Tuning a nanobody against a Jiangella peptidoglycan binding-like domain

An arginine stands out on the target, a peptidoglycan binding-like domain-containing protein from Jiangella: it projects from a helix to meet two acidic side chains and a tyrosine of our 120-residue nanobody. Nothing here is measured; every structure and outcome comes from a computational prediction.

Target sequence: MPEAVVVEVVPYPGPDVFGAGKVNDYVLLIGSALVLRGKKYRDLYKEGPSRSWSSTDQAAVKAFQEDQGWKGADADGIPGKQTWERLGLG

Starting binder sequence: QLQLVESGGGLVQPGGSLRLSCEASGFTSSNDPTGWYRQAPGKQRELVAYIDDDGETGYADSVKGRFTISRDNAKNTVYLQMNSLRPEDTAIYYCAKLPQVYSPFGPLYWGKGTPVTVSS

Predicted complex (target, then binder):
Amino acid sequence: MPEAVVVEVVPYPGPDVFGAGKVNDYVLLIGSALVLRGKKYRDLYKEGPSRSWSSTDQAAVKAFQEDQGWKGADADGIPGKQTWERLGLG
Amino acid sequence: QLQLVESGGGLVQPGGSLRLSCEASGFTSSNDPTGWYRQAPGKQRELVAYIDDDGETGYADSVKGRFTISRDNAKNTVYLQMNSLRPEDTAIYYCAKLPQVYSPFGPLYWGKGTPVTVSS
């Protein structure tokens, strides 16, 4: 019996917006979600999250994926739909 | 059941101030990490400010020195004081809360949003 006050989330945009050379608001959003998630991830973002994908984003996403118990291709530091959903974005 | 209700938004002139409130109910902890996000027209949500369970705060560069996040645990409420508002601060502002009691794997809960318009 969930309450209707919980609002829209952001649908997963697909993998093509992440990774080396990408600059967009989804990169900023996932970094922002990781900063809120906990000090472990937040401390990797020493200058805060950015719209430009860097090795910081990949390391933080990978750490989050490993904390979910995922391995190999499921913890490669690139956010998939499951990563996005576990972060509460979509 | 878990609820987050934002309030305090409205229309304000450039240079003005607003104080947003995010009142939580149904959560078992009053100090769960909480963030304010905003979504401007045509853009995705961005984190504007956060306060963690230890009271550590942080801000997006675009709002540092102008916005202040705070928490009143007795009222289960997190505030965003927004000063020196600019037209680019126009957005729907959402609070998001991460309940720690269930797991670092738990979902992020969102409020319904409160609109802020900064315009002459």

That arginine is target R42, and near it lie target K39, R37 and the hydrophobic pair V35 and L36. The binder covers this surface with its CDR2 and CDR3 loops and part of its framework. Each candidate makes swaps in the template, meaning the best binder so far, initially the starting sequence.

1. This candidate combines Y50→K, D52→T, P104→A and G106→S. In CDR2, Y50 rests against target V35 and R42, and D52 forms a salt bridge with that arginine. In CDR3, P104 grazes target R37, to which the G106 backbone hydrogen-bonds. The predicted interaction is weakened. No reliable pose emerges, plausibly because the arginine loses an acidic partner and gains a positive neighbour.

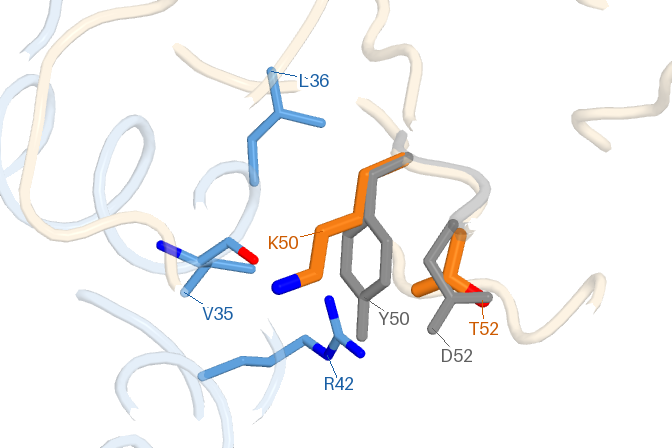
Y50→K and D52→T overlaid on the template pose near target V35, L36 and R42, with old side chains gray, new ones orange and target residues blue. Here and below, any dashes link polar atoms that lie close in one sampled model; some don't hold up in repeat predictions, and the text doesn't count them.

2. P33→E, Y50→F, E56→H and L98→T come together. P33 in CDR1 brushes target L36, Y50 covers target V35 and R42, E56 in CDR2 pairs with target K39 and R42, and L98 in CDR3 leans on target R37. The prediction is unfavorable. The binder's placement is uncertain; lost salt bridges could contribute, but no swap is isolated.

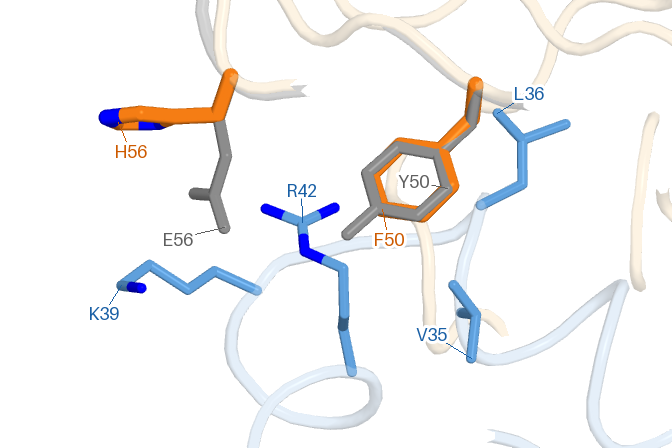
Y50→F and E56→H overlaid on the template pose, with target V35, L36, K39 and R42.

3. F105→K and G106→A alter CDR3, where F105 lies against target D67 and Q68 and G106 bonds to target R37. Binding is expected to stay level with the template, which is retained. K105 contacts target R86 despite their like charges, and A106 keeps the backbone bond, suggesting that neither original residue is essential.

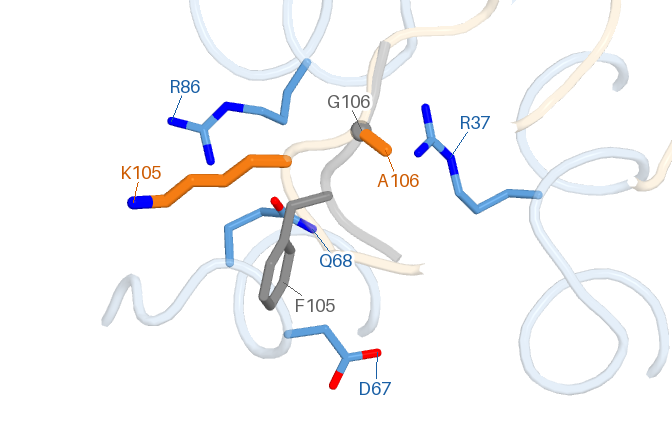
F105→K and G106→A with target R37, D67, Q68 and R86.

4. E56→D shortens the acid that reaches target K39 and R42, while G106→A adds a methyl beside target R37. This variant is predicted to bind about as tightly as the template and is not adopted. D56 pairs only with the lysine, A106 keeps its backbone bond, and binder Q3 leaves target V5. The lost contacts apparently cost little.

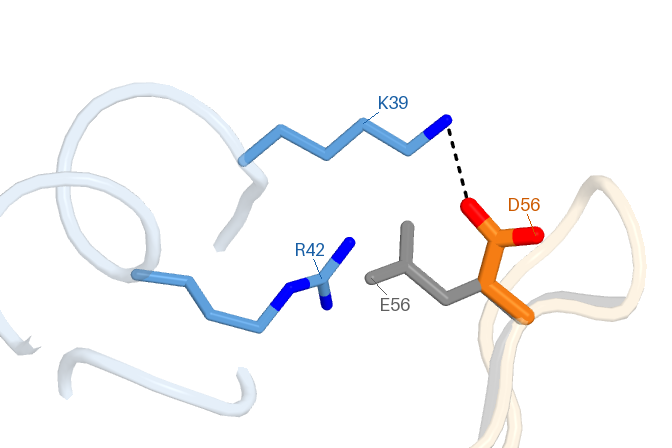
E56→D with target K39 and R42.

5. D52→E lengthens the acid paired with target R42, and P104→A replaces the proline skimming target R37. The modelled interaction is weakened, with no dependable pose. Charge is conserved, so salt-bridge geometry or loop stiffness may be responsible.

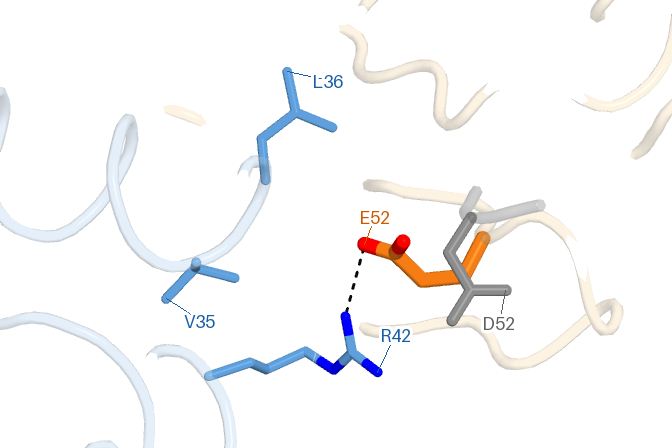
D52→E with target V35, L36 and R42.

6. D52→E now accompanies G106→L, changing the partners of target R42 and R37 respectively. The computed effect is unfavorable. The contacts cannot be trusted, although the recurrence of E52 hints that an extra methylene misplaces the carboxylate.

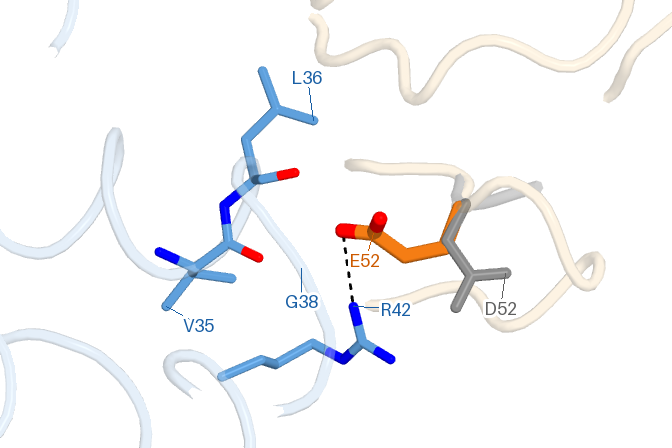
D52→E with target V35, L36, G38 and R42.

7. P33→Y enlarges a residue just touching target L36, and E56→D shortens the partner of target K39 and R42. Binding is expected to decrease relative to the template, and the pose is unresolved. Since candidate 4 tolerates D56, suspicion falls on replacing the proline.

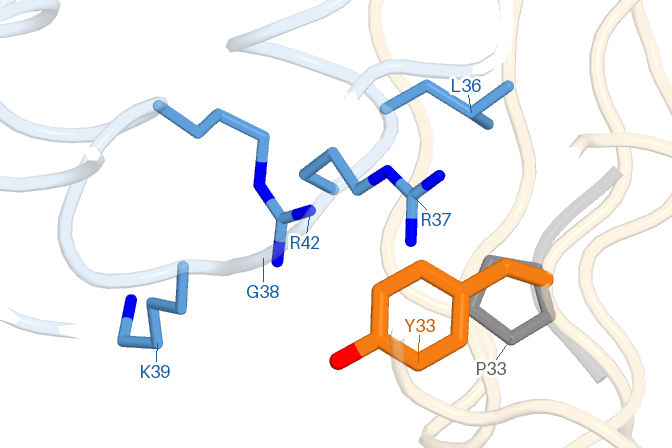
P33→Y with target L36, R37, G38, K39 and R42.

8. D52→E and L98→E change the acid facing target R42 and the leucine against target R37. This variant is predicted to bind less tightly than the template. No convincing complex forms, so offering more negative charge to this basic patch seems insufficient.

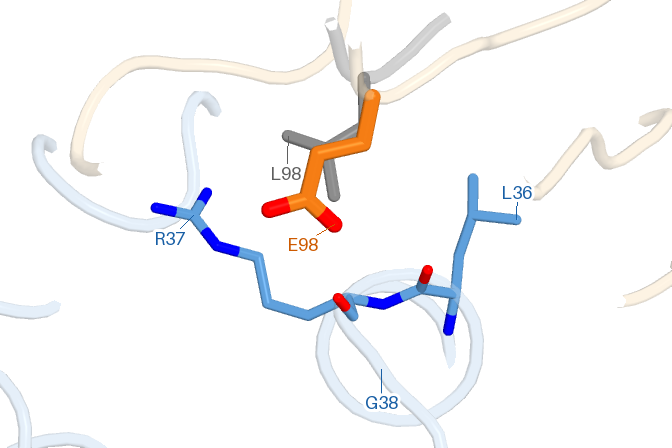
L98→E with target L36, R37 and G38.

9. F105→T removes the ring from target D67 and Q68, while G106→W adds bulk at the backbone bond to target R37. The predicted interaction is preserved, and the template stays. T105 only grazes target Q68 and R86, while W106 retains the bond, presumably because a main-chain contact can survive very different side chains.

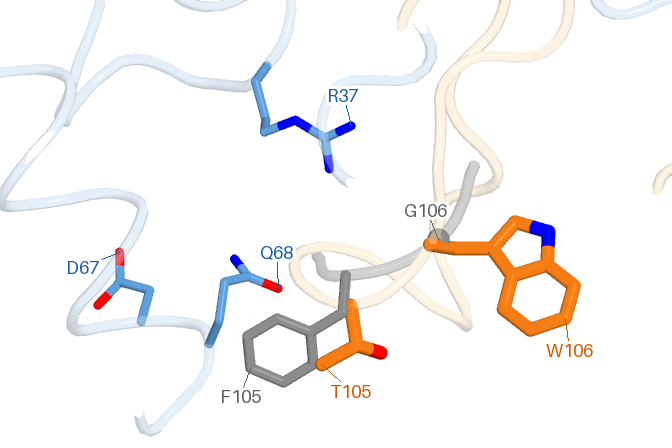
F105→T and G106→W with target R37, D67 and Q68.

10. T34→Y enlarges a CDR1 residue in light contact with target L36, and Y50→L removes the ring over target V35 and R42. The pair is computed to be unfavorable, with no credible pose. Leucine may cover that surface poorly, or the new tyrosine may crowd it.

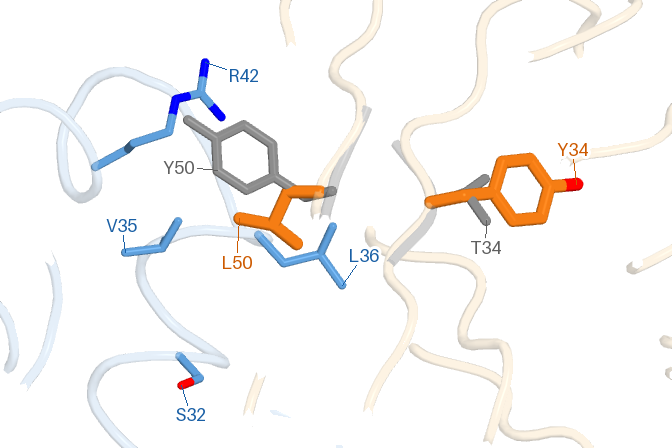
Y50→L and T34→Y overlaid on the template pose, with target S32, V35, L36 and R42.

11. P33→Y, L98→Y, P104→W and G106→E change the proline near target L36 and three residues contacting target R37. Binding is expected to fall below the template's. The geometry is uncertain, but losing two prolines while adding three aromatics could reshape both loops.

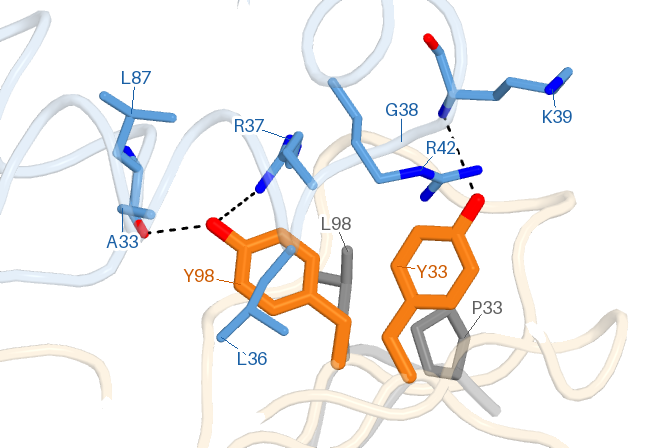
L98→Y and P33→Y with nearby target residues, including A33, L36, R37 and L87.

12. P33→W and L98→W put tryptophans where smaller residues meet target L36 and R37. The prediction is for looser binding than the template's. No clear placement results; perhaps there is too little room for these rings.

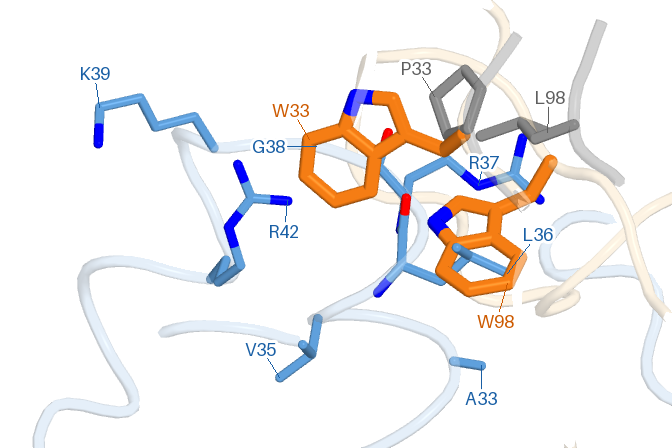
L98→W and P33→W overlaid on the template pose, with target residues including L36 and R37.

13. P33→W, D52→K, L98→V and G106→K alter the light contact with target L36, a salt bridge to target R42 and two contacts with target R37. The modelled interaction is weakened, leaving no reliable pose. Repulsion between the new lysines and this basic surface is one possible cause.

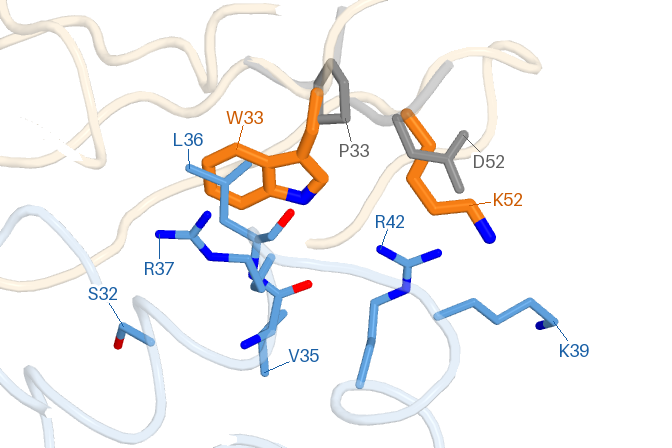
D52→K and P33→W overlaid on the template pose, with target residues including L36, K39 and R42.

14. Here we have E56→D, Q100→N, F105→Y and G106→S. E56 pairs with target K39 and R42, F105 meets target D67 and Q68, and Q100 in CDR3 brushes target R37, to which G106 bonds. No net effect is predicted, so the template stands. D56 keeps target K39, N100 has no stable partner, Y105 lies against target R86, and S106 retains the backbone bond. Binder Y109 gains target V7, perhaps offsetting framework contacts lost with target E8, L36 and G88.

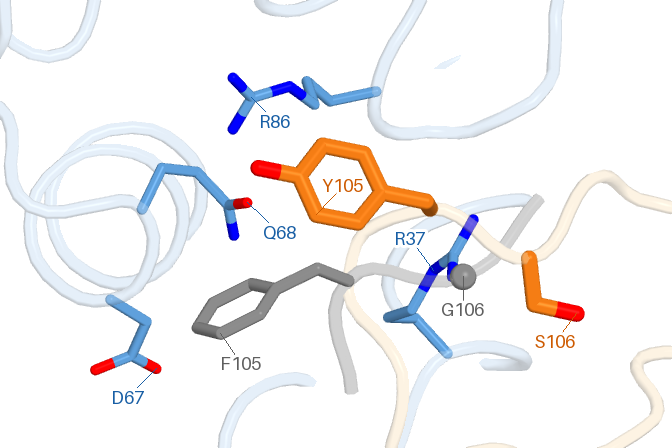
F105→Y and G106→S with target R37, D67, Q68 and R86.

15. Y50→Q, L98→D, Q100→Y and P104→W replace the ring on target V35 and R42 and three neighbours of target R37. Binding is expected to decrease relative to the template. Without a trustworthy pose, lost hydrophobic packing at binder positions 50 and 98 is only a guess.

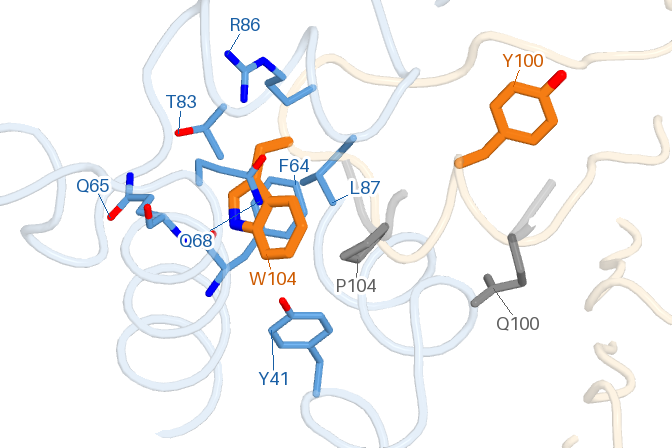
P104→W and Q100→Y overlaid on the template pose, with target residues including Y41, F64, Q68 and R86.

16. P33→F and P104→S replace the prolines that skim target L36 and R37. This variant is predicted to bind less tightly, and its placement is unsettled. Such slight original contacts hardly explain the result; the prolines may instead maintain loop shape.

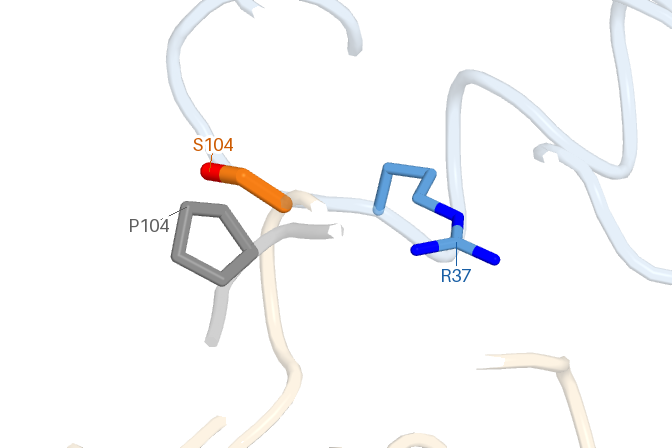
P104→S with target R37.

17. D53→N, E56→D, F105→Y and G106→A are combined. D53 in CDR2 has no lasting target contact; E56 meets target K39 and R42, F105 target D67 and Q68, and G106 target R37. The predicted interaction is strengthened, and all four swaps enter the template. N53 remains unengaged, while D56, Y105 and A106 keep target K39, D67 and R37 respectively. Binder Q100 gains a hydrogen bond to the target R37 backbone, and binder Q3 leaves target V5. Comparison with candidate 4 points to N53, Y105 or their combination with the rest.

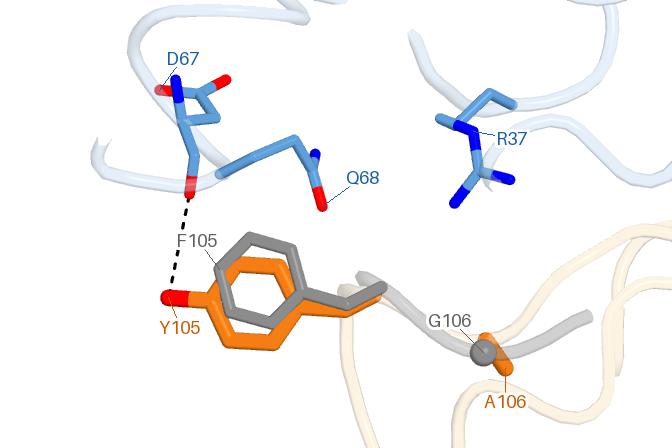
F105→Y and G106→A with target R37, D67 and Q68.

18. S29→Y changes a CDR1 residue without a persistent target contact, and L98→I reshapes a side chain now resting on target L36 and R37. The prediction is strongly favorable, and both swaps are kept. Binder Y29 finds no steady partner, while I98 stays on target R37. Binder Q44 trades target Y26 for target V10 and L29, and binder Q100 loses its new bond. Isoleucine's branching may help reseat the binder, but neither swap is isolated, and the contacts do not readily explain so large a gain.

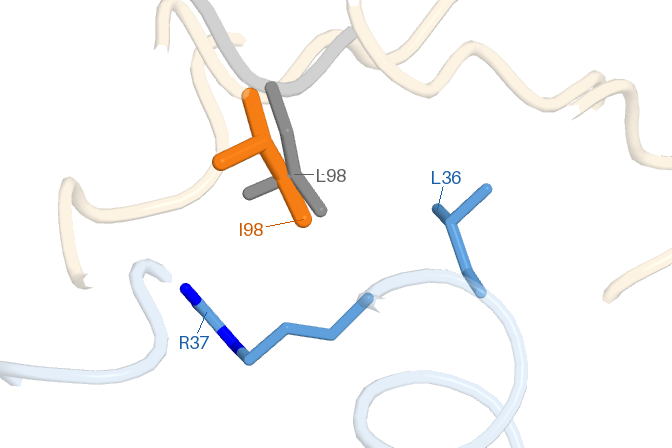
L98→I with target L36 and R37.

The best design is candidate 18, carrying S29→Y, D53→N, E56→D, L98→I, F105→Y and G106→A. It is predicted to bind far better than the start, although confidence in its interface is only moderate.

Final binder sequence: QLQLVESGGGLVQPGGSLRLSCEASGFTYSNDPTGWYRQAPGKQRELVAYIDNDGDTGYADSVKGRFTISRDNAKNTVYLQMNSLRPEDTAIYYCAKIPQVYSPYAPLYWGKGTPVTVSS

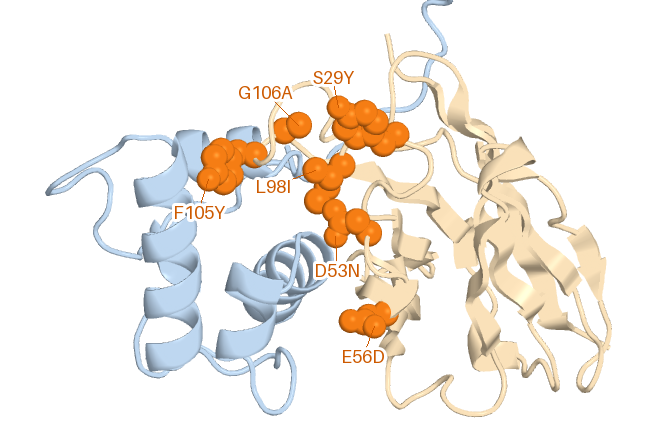
The final complex, with the target pale blue, the binder pale orange and side chains that differ from the start as orange spheres.

For this target, the predictions favor short acids facing the basic patch: binder D52 pairs with target K39 and R42, and binder D54 and D56 join it at the lysine. They favor tyrosine at binder position 50, over target V35, L36 and R42, and an aliphatic residue at 98 against target R37, with isoleucine in the best design. Binder 105 and 106 are more permissive, the latter bonding through its backbone.

The framework carries much of the remaining modelled interface. Binder Y37 and L47 meet target S32, binder Y37 and Q44 lie against target L29, and binder L108 and W110 hydrogen-bond to the target backbone at L87 and G88.

The predictions disfavor every candidate that replaces binder P33, Y50, D52 or P104, or puts an acidic or aromatic residue at 98. Those swaps always come with others, so individual blame is uncertain, but the favored design keeps both prolines, the tyrosine and the short aspartate, and adds neither positive charge nor large rings beside the target's basic patch.